Our target was the peptidase S39 domain of replicase polyprotein P2AB from Southern cowpea mosaic virus: ILGSTYSVVETGGEPKSLVAVKSGDSTLGFGARVYHEGMDVLMVPHHVWYNDKPHTALAKNGRSVDTEDWEVEAACADPRIDFVLVKVPTAVWAKLAVRSTKVLAPVHGTAVQTFGGQDSKQLFSGLGKAKALDNAWEFTHTAPTAKGWSGTPLYTRDGIVGMHTGYVDIGTSNRAINMHFIMSCLVSKMETLPPE

We began with this 65-residue minibinder: MSIEEFMEKIDENLKEYYRTKDEDNIEGAREIVEEMKEALKKNPKLRKELKEFLKKKGFTIKGEE

Backbone model:
């Protein structure tokens, strides 16, 4: 079930890491600038990043930057995992005034907040809880979502615990991927991380 | 322990949690993830196994085909 109510988000009240992926005035989905153990990337659903529109842009705060063939750190097209991690140039982040949010492991029962909007500049948010599933790659959540909100991060007070990618059961449960687990696997395939 | 064995033990804990709602199983899964991360730091062969596991899972990773 999608959440019961949305709250209106005041201009500038959305998280600093949130970006919309747009084609013209249409919002295709959302992503976020995230950080985990030295990896600083755009987190976005595979089906949002690889879309069939002629032109797309990242947008925030009335600013936009056309997307380009930026380097992809990792991706998975499997609908149950459905992500791309894109190395976006620092200058693009600066132009959009986007800052990173750290990724944390999801905790069963923890409160989470989603953000979204469809074809308007008005954003909405919803509150819910993260709920564990029977595997480490994904979890469910009860925060409100709607069509066009694919990629909305699941925010907590301390960071992002996942990314909304779809539904487990039609109309009953929202599905999110466990980005902390995914990014931990990706970082761990590399040699020892540099000292902080 | 192999990557397959780490993943199986993580799944076993989460499946049991899903069935019983015993929070010890969530903590058990987390402990296994941490053990895997520590093993990966010390073991290049295990890191290679993880790369192959992720590729079979459908990942495309920079620098890997």
């Amino acid at each position: 079930i999608l959440g019961s109510t949305y709250s209106v988000v005041e201009t500038g009240g959305e998280p600093k890491s949130l970006v919309a992926v747009k084609s013209g005035d249409s919002t295709l989905g959302f992503g976020a600038r995230v950080y985990h153990e030295g990896m600083d990337v755009l987190m976005v659903p595979h089906h949002v990043w690889y879309n069939d529109k002629p032109h797309t842009a990242l947008a925030k705060n009335g600013r936009s930057v056309d997307t380009e063939d930026w380097e992809v750190e990792a991706a998975c097209a499997d609908p149950r995992i459905d992500f791309v991690l894109v190395k976006v140039p620092t200058a693009v982040w600066a132009k959009l005034a986007v800052r990173s949010t750290k990724v944390l492991a999801p905790v069963h029962g923890t409160a989470v907040q989603t953000f979204g909007g469809q074809d308007s500049k008005q954003l909405f948010s919803g509150l819910g809880k993260a709920k564990a599933l029977d595997n480490a790659w994904e979890f469910t959540h009860t925060a409100p979502t709607a069509k066009g909100w694919s990629g909305t991060p699941l925010y907590t007070r301390d960071g992002i615990v996942g990314m909304h990618t779809g539904y487990v059961d039609i109309g009953t449960s929202n599905r999110a991927i466990n980005m902390h687990f995914i990014m931990s696997c990706l970082v761990s395939k590399m040699e020892t991380l540099p000292p902080e | 322990m192999s990557i397959e064995e780490f993943m199986e033990k993580i799944d076993e804990n989460l499946k049991e949690y899903y069935r019983t709602k015993d929070e010890d199983n969530i903590e058990g899964a987390r402990e296994i993830v941490e053990e895997m991360k520590e093993a990966l730091k010390k073991n290049p062969k295990l890191r290679k196994e993880l790369k192959e596991f992720l590729k079979k899972k459908g990942f495309t990773i920079k620098g890997e085909e």

The binder's three helices lay against a site that included the target's His108, its Ala132 to Trp137 loop, and a helix bearing Phe181 and Cys185. The binder's tail ran alongside a target strand, making backbone hydrogen bonds with Glu73 and Ala75. All structures and changes in binding here were computed, not measured. In each round a script made substitutions in the best design so far, which I'll call the template.

The first round tried Phe59Ile/Ile61Leu, and the binder was predicted to be far inferior to the template. Phe59 had filled a hydrophobic patch formed by the target's Cys76, Ile81, Phe83, Trp137, Ile182 and Leu186. Isoleucine reached only Cys76, Phe83 and Trp137, while Leu61 merely grazed the target's Leu186 and Lys189, where Ile61 had packed. Thinning both tail contacts at once may have been too costly in this pose.

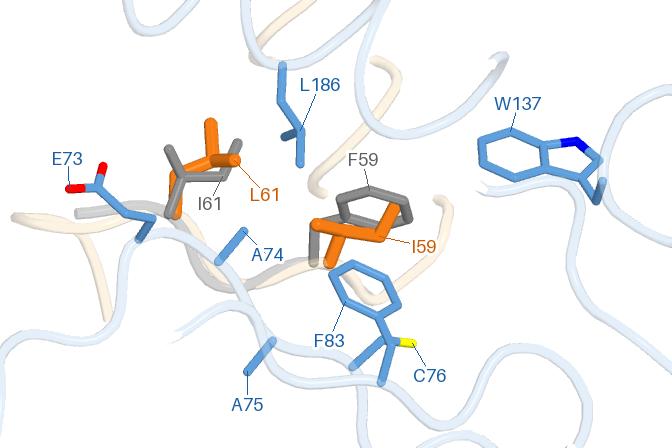
Phe59Ile/Ile61Leu near the target's Cys76, Phe83, Trp137 and Leu186, with old side chains in gray, new ones in orange and target residues in blue. In every panel, a dashed line is a polar contact in that particular model; some don't hold up in repeat predictions, and the text doesn't count them.

Round two added Tyr17Leu/Lys57Phe to the starting design, and the expected binding was much weaker. Tyr17 had hydrogen-bonded to the target's His108, which a leucine side chain cannot do, and Lys57 had rested on the target's Ile81 and Trp137. The variant could not be placed reliably on the target, so there were no new contacts to explain the loss.

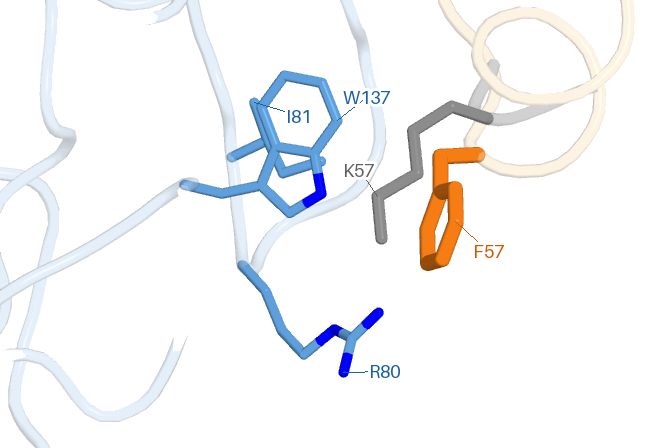
Lys57Phe beside the target's Arg80, Ile81 and Trp137.

With Leu14Tyr/Ile61Leu in round three, the binder's modelled hold tightened. Tyr14 lay on the target's Asp134, Asn135 and Ala136 just as leucine had, and Leu61 again made only glancing contact. The contacts did not explain the gain, but both substitutions went into the new template.

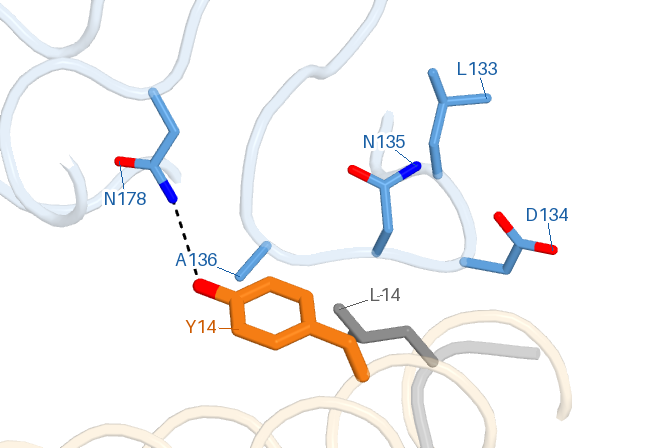
Leu14Tyr at the target's Leu133 to Ala136 loop and Asn178.

Round four brought Asp11Glu/Leu50Tyr/Phe59Ile, giving a binder computed to be far superior to the template. Asp11 had hardly reached the target, whereas the longer glutamate packed against its Ala136 and Phe181. Leu50 had only brushed the target's Cys185, but tyrosine hydrogen-bonded to the backbone of Cys185 and Val187. Ile59 kept just Cys76 and Trp137 of the target's hydrophobic patch.

The pose also shifted, bringing the binder's Met7 and Ile10 onto the target's Cys185, and Tyr14 onto the target's Ala105. The new arrangement may have depended less on a large residue at position 59, though no single substitution could take the credit. All three were carried forward.

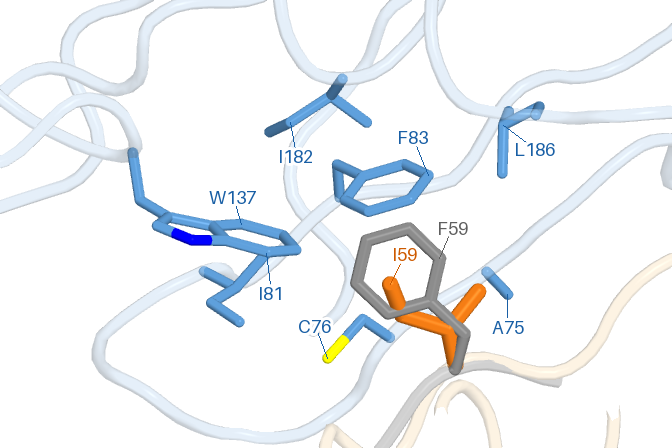
Phe59Ile among the target's Cys76, Ile81, Phe83, Trp137 and Leu186.

Adding Lys15Gln/Leu61Ile in round five made predicted binding weaker. In the shifted pose, Lys15 had lain along the target's Asp134 to Ala136 and formed a salt bridge with Asp134. Neutral glutamine lost the bridge and most of the contact, while Ile61 drew away from the target's Leu186. Either loss could have mattered, and the template stayed.

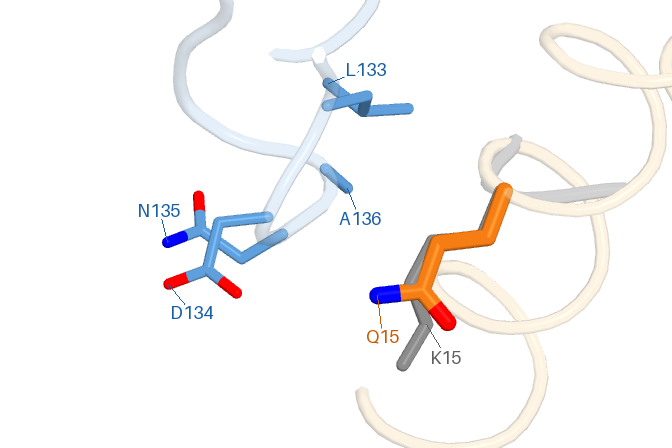
Lys15Gln next to the target's Leu133, Asp134, Asn135 and Ala136.

With Tyr18His/Lys21Gly/Val33Ile/Glu64Phe in round six, the computed hold tightened slightly. His18 gave up tyrosine's hydrogen bonds to the target backbone at Asn135 and Glu138, but added packing against Val107 and His108. Ile33 reached the target's Ser184 and Phe64 its Thr192, while Gly21 largely let go of its Val107. The binder's Lys37 also gained a salt bridge to the target's Glu37. Small gains seemed to outweigh small losses, and this became the template.

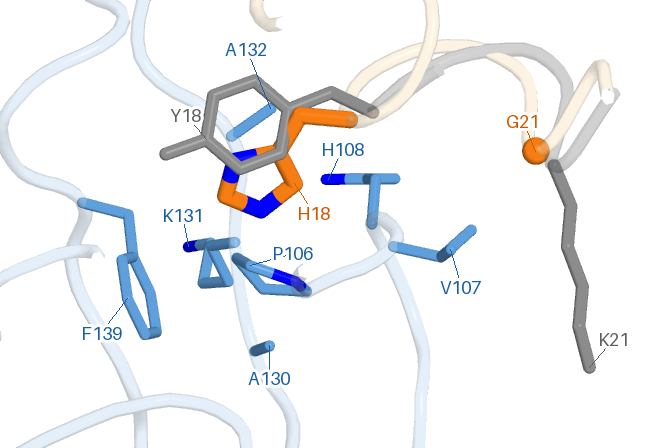
Tyr18His/Lys21Gly by the target's Pro106, Val107, His108, Ala132 and Phe139.

Round seven restored three starting residues through Glu11Asp/Tyr14Leu/Tyr50Leu, leaving the binder inferior to the template in predicted binding. Tyr14 had been hydrogen-bonding to the target's His180 and Ser184, and Tyr50 to the target backbone. The leucines, lacking hydroxyls, kept none of those bonds. Asp11 found the backbone of the target's Ala136 but no longer packed against Phe181. The three residues being replaced apparently helped as a group, and they stayed.

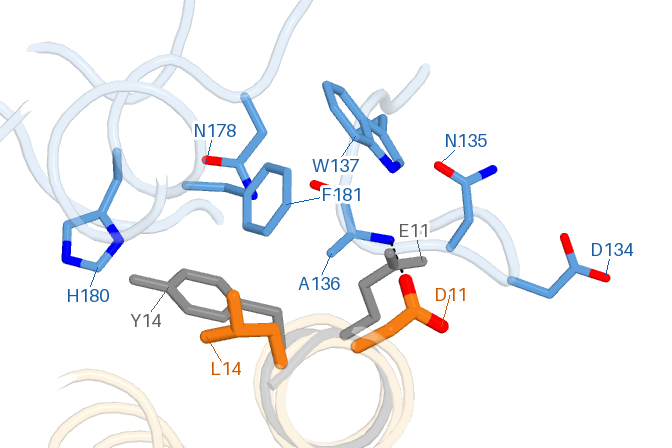
Tyr14Leu/Glu11Asp near the target's Ala136, His180 and Phe181.

Round eight added Lys15Arg/Ile59Phe/Leu61Ile, and binding was expected to be weaker. Arg15 kept the salt bridge to the target's Asp134, Ile61 still met its Leu186, and Phe59 regained much of the hydrophobic patch. Elsewhere, however, the binder's His18 lost its packing against the target's Val107, His108 and Ala132. Perhaps a fuller fit at the tail came at the expense of the first helix. Nothing was carried forward.

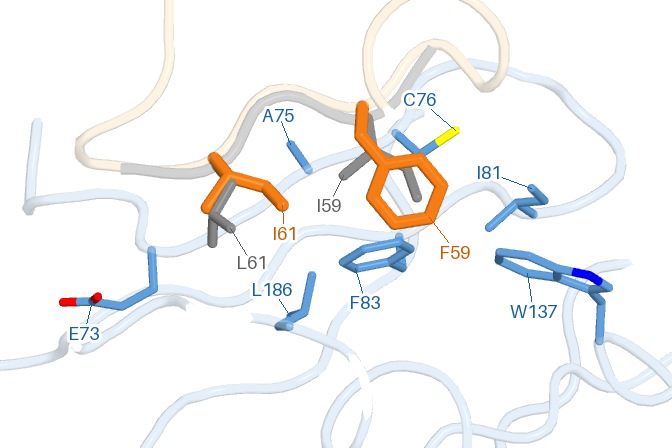
Ile59Phe/Leu61Ile beside the target's Cys76, Ile81, Phe83, Trp137 and Leu186.

With Ile10Tyr/Arg30Tyr/Ile33Leu in round nine, the modelled hold was essentially unchanged. Tyr10 hydrogen-bonded to the backbone of the target's Phe181, Tyr30 bonded to its His180, and Leu33 touched its Cys185 as well as Ser184. Meanwhile, the binder's Tyr14 lost its bond to Ser184 and Met7 left Phe181. The new contacts seemed to be traded for old ones, and the template stood.

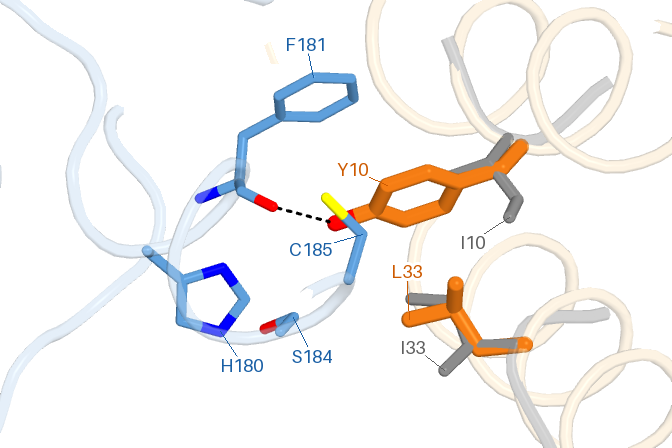
Ile10Tyr/Ile33Leu along the target's His180, Phe181, Ser184 and Cys185.

Round ten tried Met7Val/Tyr17Trp/His18Leu/Arg19Leu, which put predicted binding about on par with the template. Trp17 hydrogen-bonded to the target backbone at Ala105 and Pro106, and Leu19 settled on the target's Ala132. Against that, the short Val7 lost methionine's packing on the target helix, and Leu18 covered less of the target while keeping the backbone bond to His108. These effects may have cancelled, and none of the substitutions was kept.

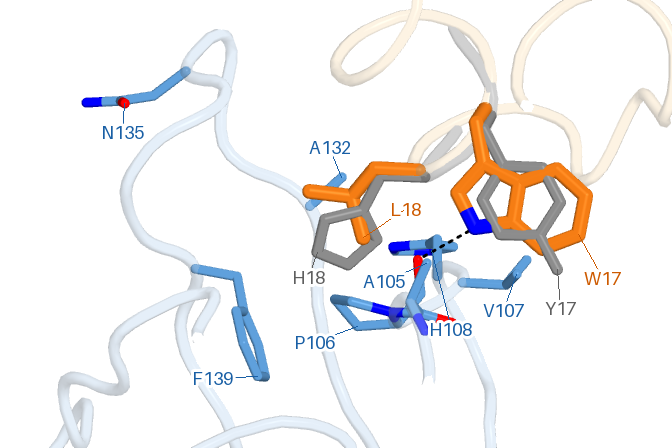
His18Leu/Tyr17Trp at the target's Ala105 to His108 loop, Ala132 and Phe139.

Adding Tyr14Leu/Thr60Ile/Lys62Phe/Phe64Leu in round eleven made computed binding weaker. The tail's backbone still paired with the target strand, but Ile60 lacked threonine's side-chain bond to the target's Ala75, and Phe62 could not replace lysine's salt bridge to its Glu71. Leu14 again lost the tyrosine's hydrogen bonds, and Leu64 left the target's Thr192. Hydrophobic side chains were probably poor substitutes for those polar contacts, and the template remained.

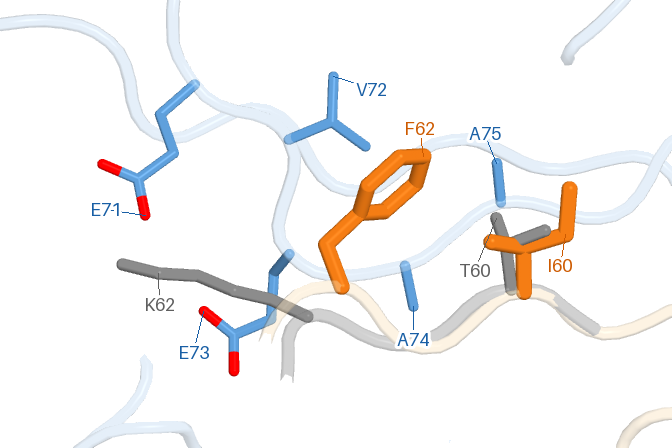
Lys62Phe/Thr60Ile alongside the target's Glu71 to Ala75.

With Tyr14Leu/His18Phe/Ile26Leu/Leu40Val in round twelve, the predicted hold stayed about the same, so the template did too. Leu14 touched only the target's Phe181, Val40 kept its Val187 but lost Thr192, and position 26 remained at the fringe. Phe18, though, retained histidine's contacts and extended to the target's Ala130 and Lys131. That broader packing may have offset the losses.

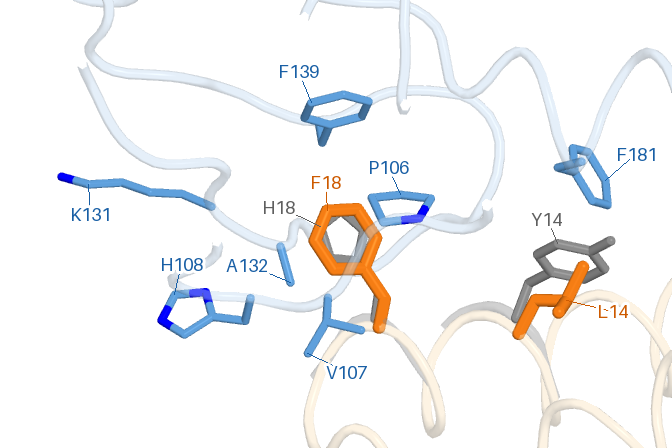
His18Phe/Tyr14Leu near the target's Pro106, His108, Lys131, Phe139 and Phe181.

Round thirteen introduced Lys15Arg/Lys41His/Gly58Met/Thr60Tyr, and the binder was modelled as roughly equal to the template. Arginine preserved the salt bridge to the target's Asp134, and His41 exchanged the target's Glu191 and Thr192 for Pro194. Met58 reached the target's Ala77 and Asp78, while Tyr60 swapped a side-chain hydrogen bond for packing along the strand. The added contact brought no clear benefit, and the template was retained.

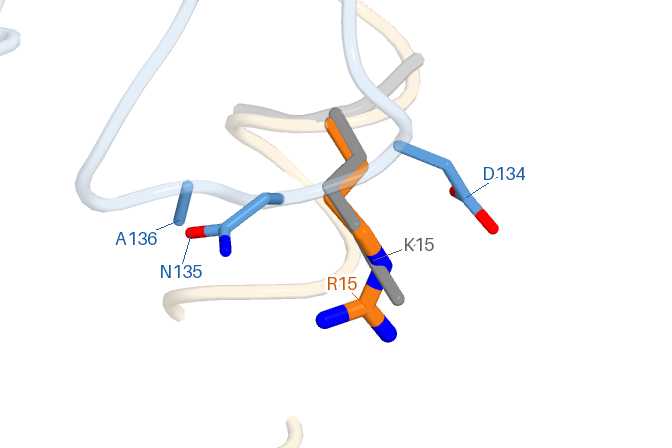
Lys15Arg facing the target's Asp134, Asn135 and Ala136.

Adding Tyr14Leu/His18Phe/Leu40Ala/Thr60Ile in round fourteen made the expected binding weaker. Leu14 and Phe18 behaved much as in round twelve. This time, however, Ala40 left both Val187 and Thr192 of the target for Met190, and Ile60 lost the side-chain bond to the target's Ala75. Those further losses were plausibly more than Phe18 could offset.

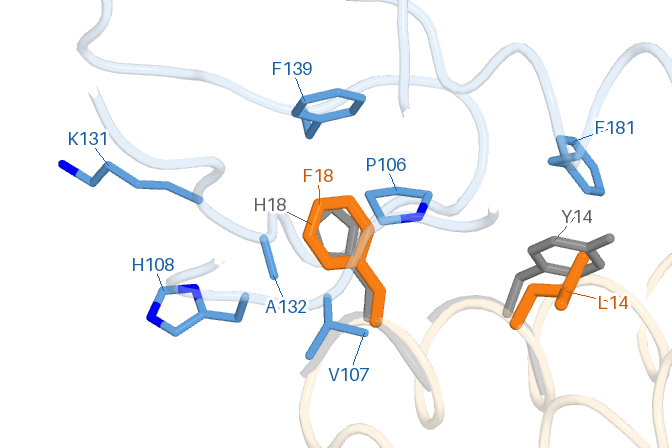
His18Phe/Tyr14Leu with the target's Val107, His108, Ala132, Phe139 and Phe181.

The best design overall was therefore the template from round six: MSIEEFMEKIEENYKEYHRTGDEDNIEGAREIIEEMKEALKKNPKLRKEYKEFLKKKGITLKGFE

It carried Asp11Glu/Leu14Tyr/Tyr18His/Lys21Gly/Val33Ile/Leu50Tyr/Phe59Ile/Ile61Leu/Glu64Phe. Its interface was modelled with confidence, and it was predicted to bind far better than the starting design.

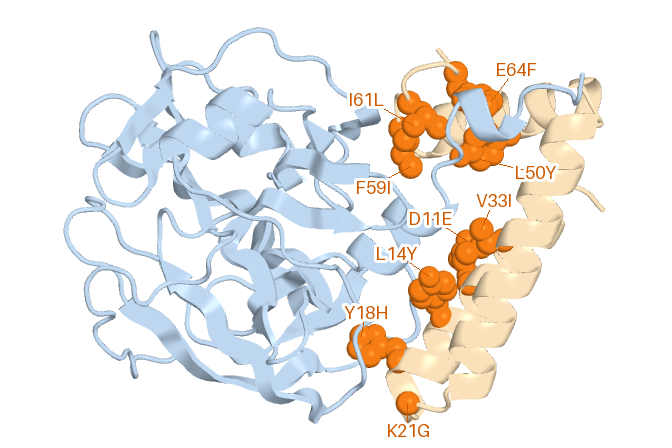
The whole final complex, with the target in pale blue, the binder in pale orange and side chains that differ from the start as orange spheres.

So what did this target want? On the binder's first helix, the predictions favored hydrophobic residues at 7 and 10 against the target's Phe181 and Cys185, glutamate's reach at 11, and a positive charge at 15 for the target's Asp134. They favored aromatic rings at 17 and 18 around the target's Val107, although leucine at 18 was tolerated in one combination. Tyrosines at 14 and 50 offered both packing and hydrogen bonds along the target's His180 to Val187, supported by Leu40 on Val187 and by Lys37 between the target's Glu37 and Glu191.

In the tail, the predictions favored backbone pairing with the target strand, with threonine at 60 and a lysine at 62 facing the target's Glu71. Hydrophobic residues at 59 and 61 had to suit the pose, since isoleucine and leucine fared badly together at the start yet belonged to the best design. The predictions generally went against combinations that removed salt bridges or several hydrogen bonds, and gave no clear reward for extra bulk that gained contacts in one place while losing them in another.